Client: My target is a bacterial BrnT family toxin: MPAIFDEIEWDQGNRDKCGKHGVSVDEIEYALRGLPLIVEDPSHSTQEQRFRAIGRNEAGRPIFVVFTVRQRGERFLARPLSARYMHSKEVRFYEQDQA

My starting minibinder has 91 residues: QSPSALSVFFELYQVIIRKGDPEAYRIAYRKIRKKLKKSNSPKAIKMMALLDQFMVEMMNASPDEQRKIMKKYMRLMYKLDKEDDDDDDDQ

The predicted pose of the binder on its target:
């Protein structure tokens, strides 16, 4: 596991929100552990900082995950807030800046 | 708005892991350093110092050590963002 996070944090609230668009917990975890592209998400800048992860499920399907970073003692966790599948045009947009 | 230290770390992180070597870190750092110099804030100066140290440690490390170094610097950047928040909220 190449994770820079110690684990992925789940509770009832974020499980419900992340499931709204049909992406499973397992798919989200695979995407976050698979060394995703990570960029800042500007949508709630005055509260807890958020990030966008562009990763893939085990089948290679691209997944967009909004998450935040939490610290619990010495452990750093990714806490997913929402997840959805991505259109291929959208993936190219994110990957194009990094090529 | 000033970029967060944690977001800057993730920018470097993903370039390193996509390219798989310390040279990718050096290239990405030049790009990020240009952004930080435009800001020229005390936080940006601290960020550049930490990123210079990160580069040195990564270039001298085995793959197993590199994962530990990445976690170390993620923590340092997170802490730097928290210090900035504390300064704004309640002196």
């Amino acid at each position: 596991m190449p994770a820079i996070f110690d684990e992925i944090e789940w509770d009832q609230g974020n499980r419900d929100k992340c499931g709204k668009h049909g992406v499973s917990v397992d798919e989200i975890e695979y995407a976050l552990r698979g060394l995703p592209l990570i960029v800042e998400d500007p949508s709630h800048s005055t509260q807890e900082q958020r990030f966008r992860a562009i990763g893939r499920n085990e089948a290679g399907r691209p997944i967009f995950v909004v998450f935040t970073v939490r610290q619990r003692g010495e452990r750093f966790l990714a806490r997913p807030l929402s997840a959805r599948y991505m259109h291929s045009k959208e993936v190219r947009f994110y990957e194009q800046d990094q090529a | 708005q000033s970029p967060s230290a944690l977001s800057v770390f993730f920018e470097l992180y993903q370039v390193i892991i996509r390219k798989g070597d310390p040279e990718a870190y050096r290239i990405a750092y030049r790009k990020i350093r240009k952004k930080l110099k435009k800001s020229n804030s005390p936080k940006a100066i601290k960020m550049m110092a930490l990123l210079d140290q990160f580069m040195v440690e990564m270039m001298n490390a085995s793959p197993d050590e590199q994962r530990k170094i990445m976690k170390k610097y993620m923590r340092l950047m997170y802490k730097l963002d928290k210090e900035d928040d504390d300064d704004d909220d309640d002196q």

How does it sit?

Consultant: All structures and effects here are computed predictions, so real binding may differ. Binder helix 1 lays L6, F10, Y13 and I17 across a hydrophobic surface including target I4, L35, I38 and F51. Helix 4 sets M74 and Y78 against target F76, with salt bridges nearby.

Client: Binder K79, in helix 4, has no steady partner. Does the K79→R mutant bind more tightly?

Consultant: No, predicted binding is essentially unchanged. Arginine only grazes target Q71 and F76, apparently adding little. Lysine stays.

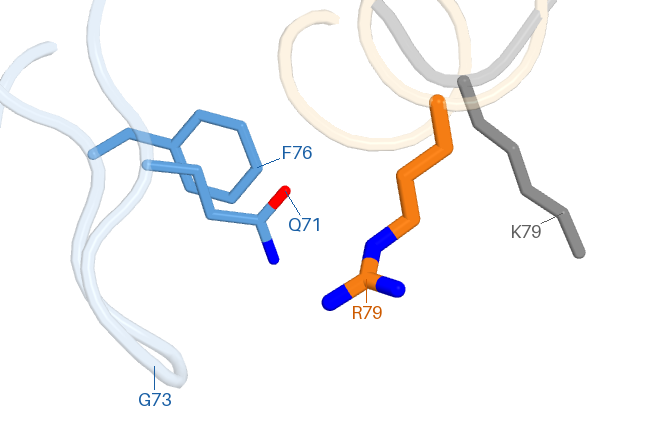
K79→R near target Q71 and F76, with the old side chain gray, the new orange and target residues blue. Throughout, dashed lines are the polar contacts of just the one model drawn; a bond that most other predictions lack is treated as absent in the text.

Client: Binder Q14 touches target L37 and hydrogen-bonds to the I38 backbone, while binder M74 and Y78 share target F76. Q14→K/M74→F/Y78→I: keep or toss?

Consultant: Toss; predicted binding worsens. F74 adds target V69, but K14 loses the backbone bond and I78 loses target V69 and Q71. Either loss could be responsible.

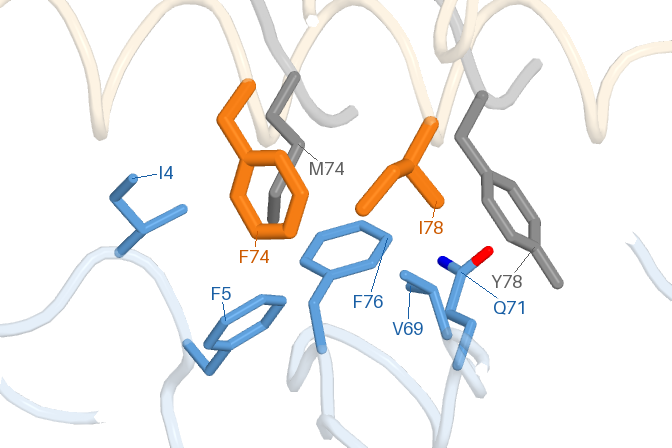
M74→F/Y78→I amid target I4, F5, V69, Q71 and F76.

Client: Binder L6 rests on target F51 and V69. Might L6→Q bind more poorly?

Consultant: Yes, poorer binding is expected. Glutamine retains only target F51, and other helix 1 contacts loosen. A polar amide probably suits this greasy patch badly.

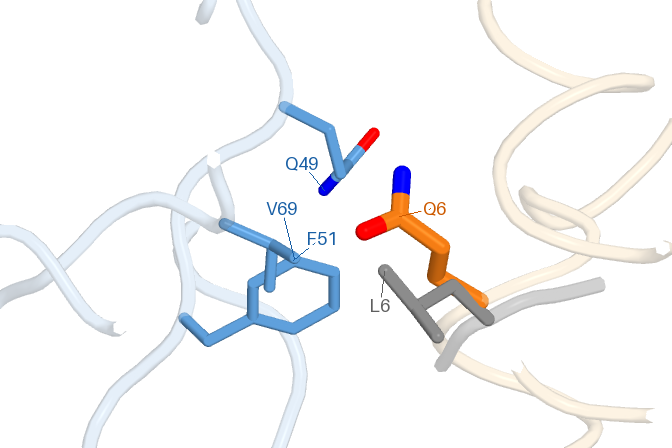
L6→Q beside target Q49, F51 and V69.

Client: Binder Y13 covers target I4, L35 and I38, next to Q14's backbone bond. Is Y13→T/Q14→E affinity-enhancing or affinity-reducing?

Consultant: Expected to be reducing. Both replacements hardly reach the target, and the binder shifts. Losing the ring and hydrogen bond together likely unseats helix 1.

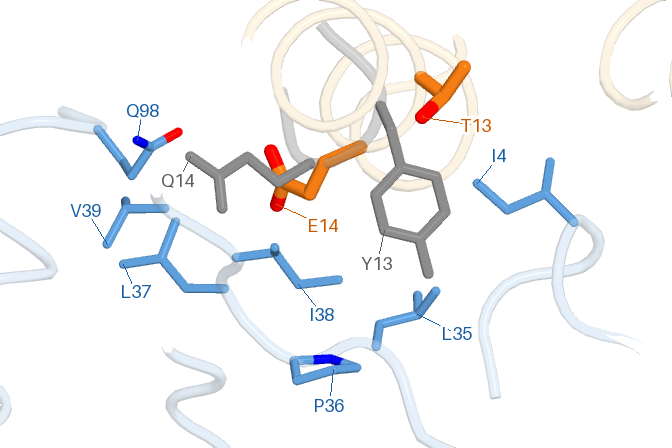
Y13→T/Q14→E near target I4, L35, L37 and I38.

Client: Binder M74 contacts target I4, F5 and F76. Does M74→F alone strengthen binding?

Consultant: Yes, it strengthens predicted binding, giving the best design so far. Phenylalanine keeps those partners and adds target V69, probably filling the aromatic patch better. The earlier combination apparently masked this benefit.

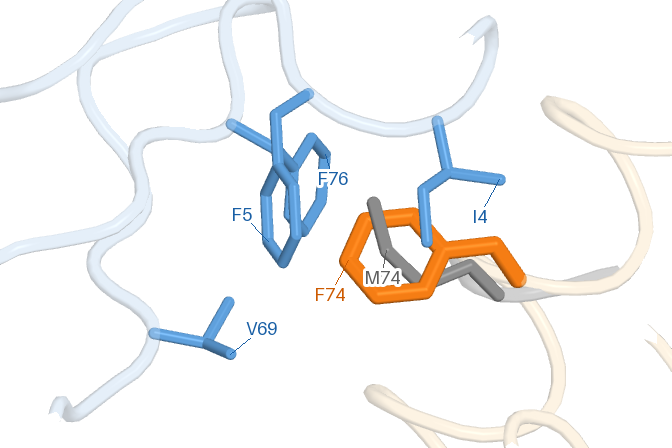
M74→F among target I4, F5, V69 and F76.

Client: In helix 4, K71 and R75 now both form salt bridges with target D6; R75 also contacts target E74 and F76. What's the verdict on K71→R/R75→K?

Consultant: Favourable: modelled binding improves, and both carry forward. R71 keeps its bridge and bonds to the target's I4 backbone, while K75 retains only target F76. Arginine's extra hydrogen-bond donors may help, though neither substitution is isolated.

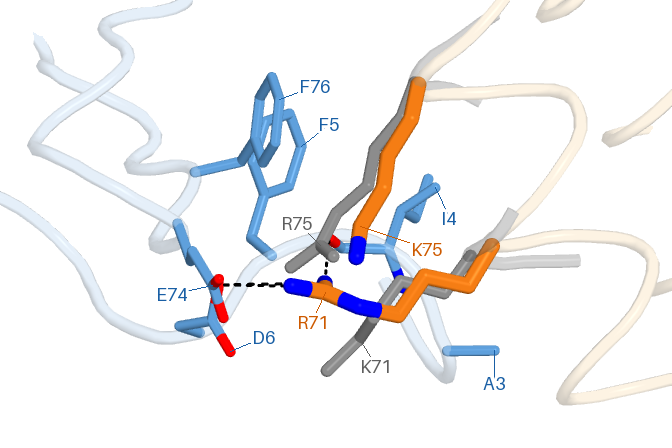
K71→R/R75→K with target I4, D6, E74 and F76.

Client: Binder Q14 holds the target's I38 backbone, and Y78 lies against target V69, Q71 and F76. Does Q14→M/Y78→T bind more tightly than the best design so far?

Consultant: No; predicted binding is far weaker. No reliable pose emerges, so the reason is conjecture: methionine lacks glutamine's hydrogen-bonding amide, and threonine covers less surface than tyrosine.

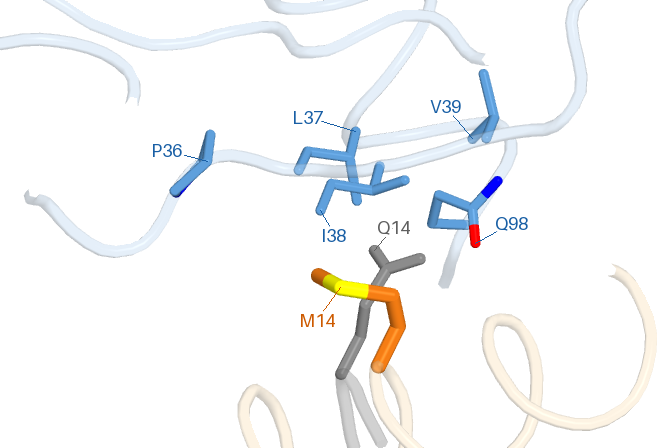
Q14→M near target L37 and I38.

Client: Binder N60, in helix 3, makes no lasting target contact. N60→A: keep or toss?

Consultant: Either. Binding should be unaffected. Alanine makes no contact either, which probably explains it. N60 stays.

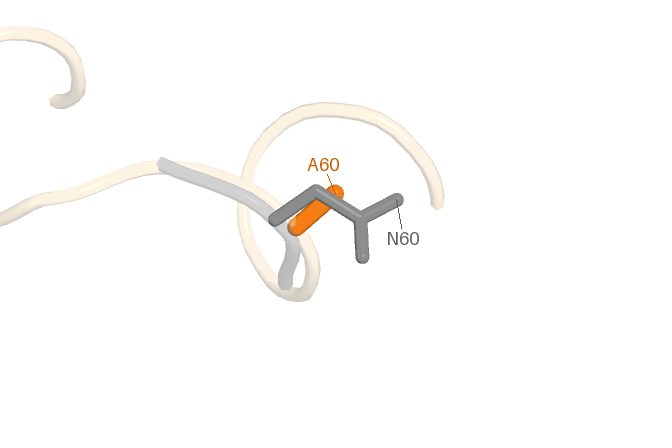
N60→A, with no target residue close enough to draw.

Client: Binder S7, in helix 1, hydrogen-bonds to target E40, while K79 remains unengaged. Might S7→V/K79→R bind more poorly?

Consultant: Yes, it should bind worse. Valine touches target E40 but cannot hydrogen-bond to it, and bonds to the target backbone disappear elsewhere. Since K79→R looks neutral alone, valine is the likelier cause.

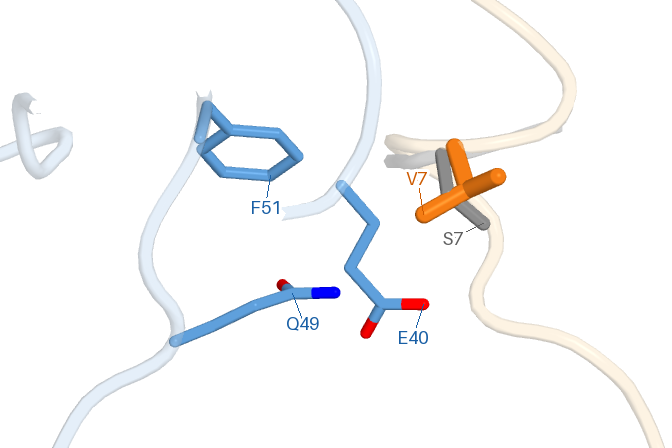
S7→V beside target E40, Q49 and F51.

Client: Further along helix 1, R18 touches target L37 and bonds to the L35 backbone. Is S7→V/R18→Q affinity-enhancing or affinity-reducing?

Consultant: Expected to be reducing. Both positions lose their hydrogen bonds, and Q18 merely brushes the target. Valine features in both weakened mutants, suggesting it sits poorly beside the target's charged E40.

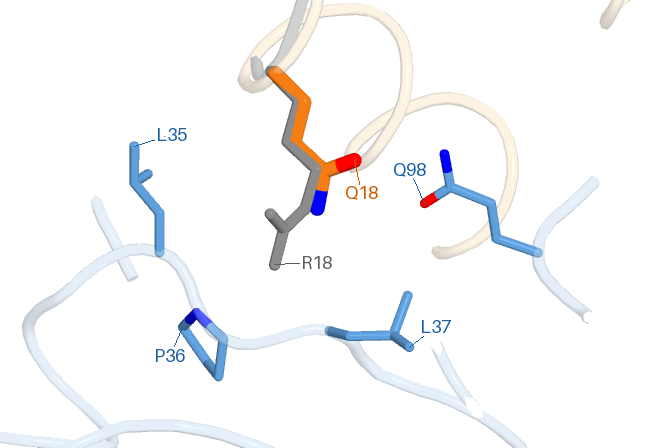
R18→Q near target L35, P36, L37 and Q98.

Client: Binder Q14 and R18 share target L37 and bond to the backbone on either side. Does Q14→N/R18→Q strengthen binding?

Consultant: Yes, stronger binding is predicted, making this the best design so far. N14 preserves the bond to target I38, and both new residues touch target L37 and Q98. Binder Y13 gains a bond to the target's P36 backbone. The shorter side chains may together let helix 1 settle closer.

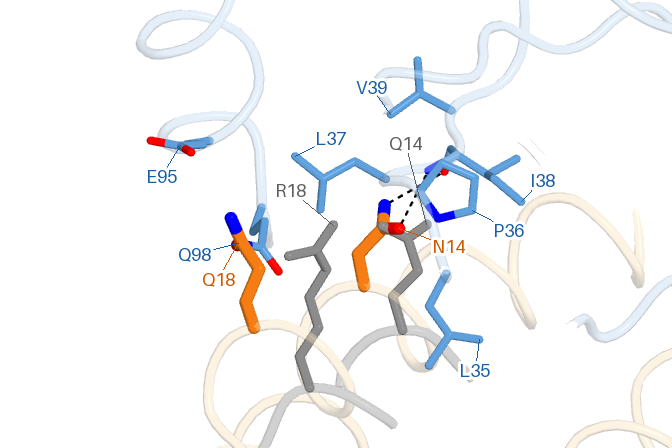
Q14→N/R18→Q alongside target L37, I38 and Q98.

Client: Binder Q18 now meets target L37 and Q98, while K75 pairs with target D6 and touches F76. What's the verdict on Q18→Y/K75→L?

Consultant: Unfavourable, with much weaker binding predicted. Y18 trades target L37 for E95, and L75 loses the salt bridge. The bulky tyrosine may disturb helix 1, but the two effects cannot be separated.

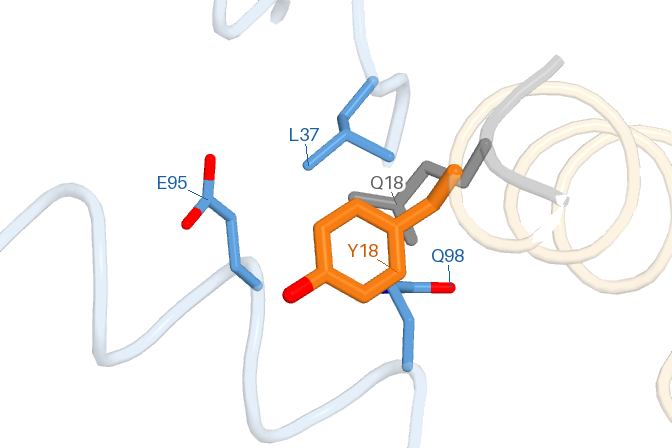
Q18→Y near target L37, E95 and Q98.

Client: Binder N14 bonds to target I38, and R71 and K75 both pair with target D6. Does N14→Q/R71→L/K75→L bind more tightly?

Consultant: No; computed binding is far weaker. The binder has no dependable placement, so new contacts are unknown. Removing both positive partners of target D6 is a plausible cause, and reverting position 14 may contribute.

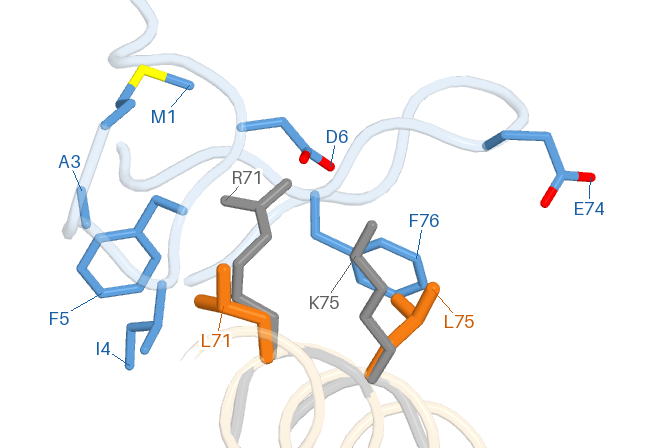
R71→L/K75→L laid onto the earlier design's pose, near target I4, D6 and F76.

Client: Binder K31, in helix 2, has no steady partner; Y78 touches target V69, Q71 and F76, and K79 now reaches F76 too. K31→R/Y78→F/K79→E: keep or toss?

Consultant: Either. Predicted binding is about the same, so none carries forward. F78 and E79 preserve those contacts, suggesting that the ring at 78 matters more than its hydroxyl.

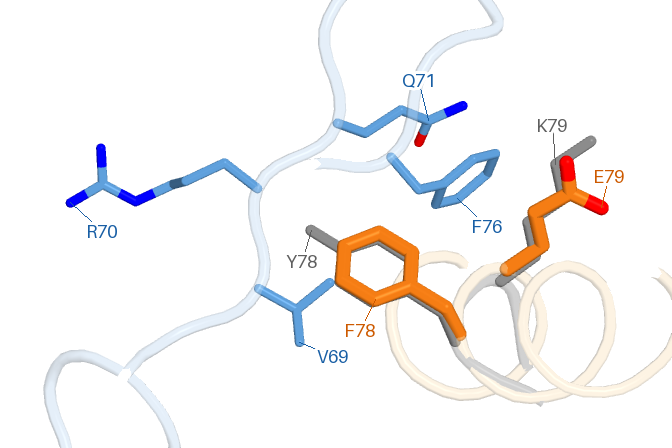
Y78→F/K79→E with target V69, Q71 and F76.

Client: Binder A28, also in helix 2, lacks a stable target contact. Might A28→W bind more poorly?

Consultant: No; binding should be similar. Tryptophan only skims target A99, and gains and losses elsewhere seem to cancel. Alanine stays.

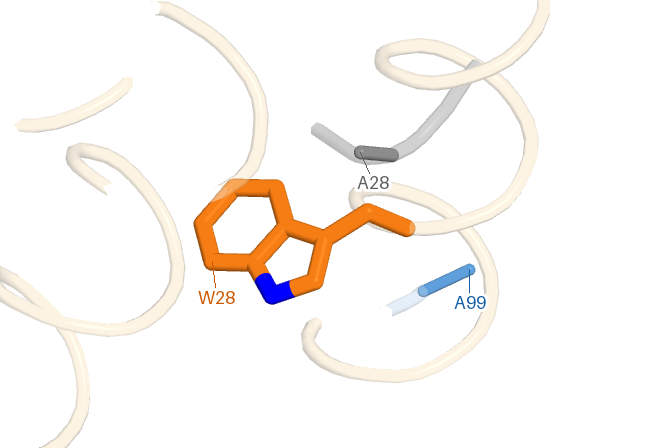
A28→W near target A99.

Client: Binder K75 still engages target D6 and F76. Is K75→V affinity-enhancing or affinity-reducing?

Consultant: Expected to be neither, so lysine stays. Valine keeps target F76 but loses the salt bridge, which seems dispensable while binder R71 remains. That points toward tyrosine as the trouble in Q18→Y/K75→L, although leucine may behave differently from valine. Binder S7 also loses its bond to target E40 without evident cost.

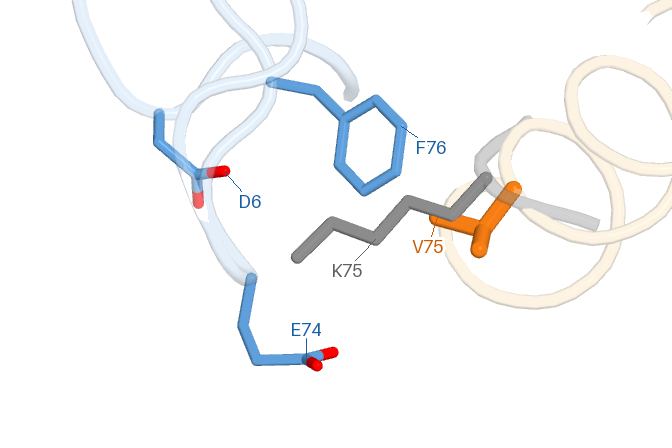
K75→V beside target D6, E74 and F76.

Client: Binder Y13 touches target I4 and I38 and bonds to the P36 backbone; I17 covers target L35 and L37. Does Y13→F/I17→L strengthen binding?

Consultant: No, predicted binding gets much weaker. F13 retains only target I4, and L17 only target L35. The substitutions look conservative, but tyrosine's hydroxyl, isoleucine's branching or both probably position this helix.

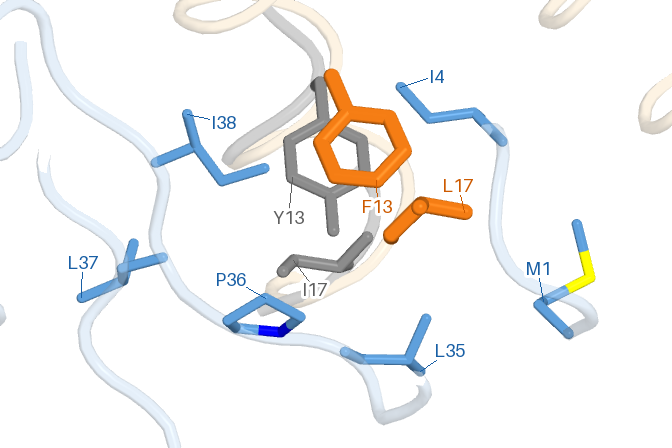
Y13→F/I17→L near target I4, L35, P36, L37 and I38.

Client: Binder S39 in helix 2 and M55 in helix 3 have no steady target contacts, while R67 in helix 4 touches target P2. What's the verdict on S39→K/M55→A/R67→V?

Consultant: Favourable: predicted binding improves, and all three carry forward. V67 still touches target P2, and the other two remain unengaged. Elsewhere, binder I17 gains target P36, and Q18 bonds to the target's E95 backbone. Contacts at the substituted positions don't explain the gain, which may be indirect.

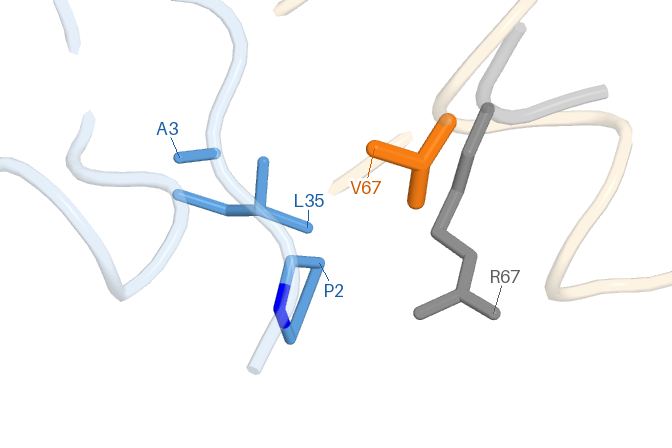
R67→V beside target P2, A3 and L35.

Client: Which design is best overall?

Consultant: The one carrying Q14→N/R18→Q/S39→K/M55→A/R67→V/K71→R/M74→F/R75→K. It is predicted to bind far better than the start, with a confidently modelled interface. Its sequence is: QSPSALSVFFELYNVIIQKGDPEAYRIAYRKIRKKLKKKNSPKAIKMMALLDQFAVEMMNASPDEQVKIMRKYFKLMYKLDKEDDDDDDDQ

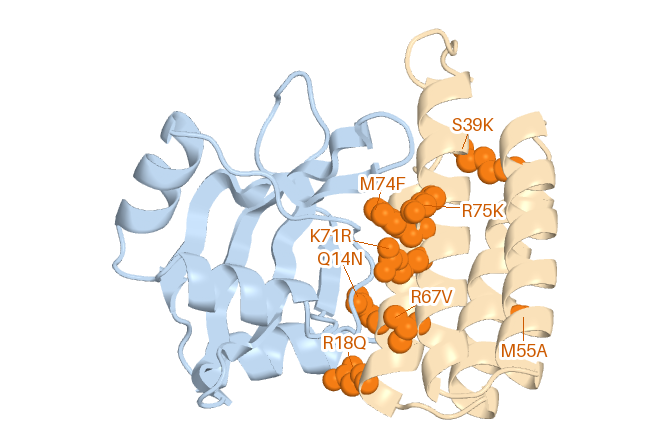
The whole final complex, with the target pale blue, the binder pale orange and side chains that differ from the start as orange spheres.

Client: What does this target want from a binder?

Consultant: The predictions favor two helices that combine hydrophobic packing with hydrogen bonds to the target's backbone. On binder helix 1, that means nonpolar L6 and F10 against target F51, Y13 and N14 bonding to the backbone of target P36 and I38, and I17 over target L35 to L37. Small, polar serine suits position 7, and glutamine suits 18 when paired with N14.

On binder helix 4, they favor aromatic rings at 74 and 78 against target V69 and F76, and a positive residue at 71 facing target D6. Position 75 tolerates valine, 78 tolerates phenylalanine, and the substitutions at 28, 31, 60 and 79 make little difference.

They disfavor glutamine at binder position 6 and, judging from combined substitutions, valine at 7, tyrosine at 18, smaller nonaromatic residues at 78, losing the backbone bonds made by 13 and 14, and leaving target D6 without a positive partner.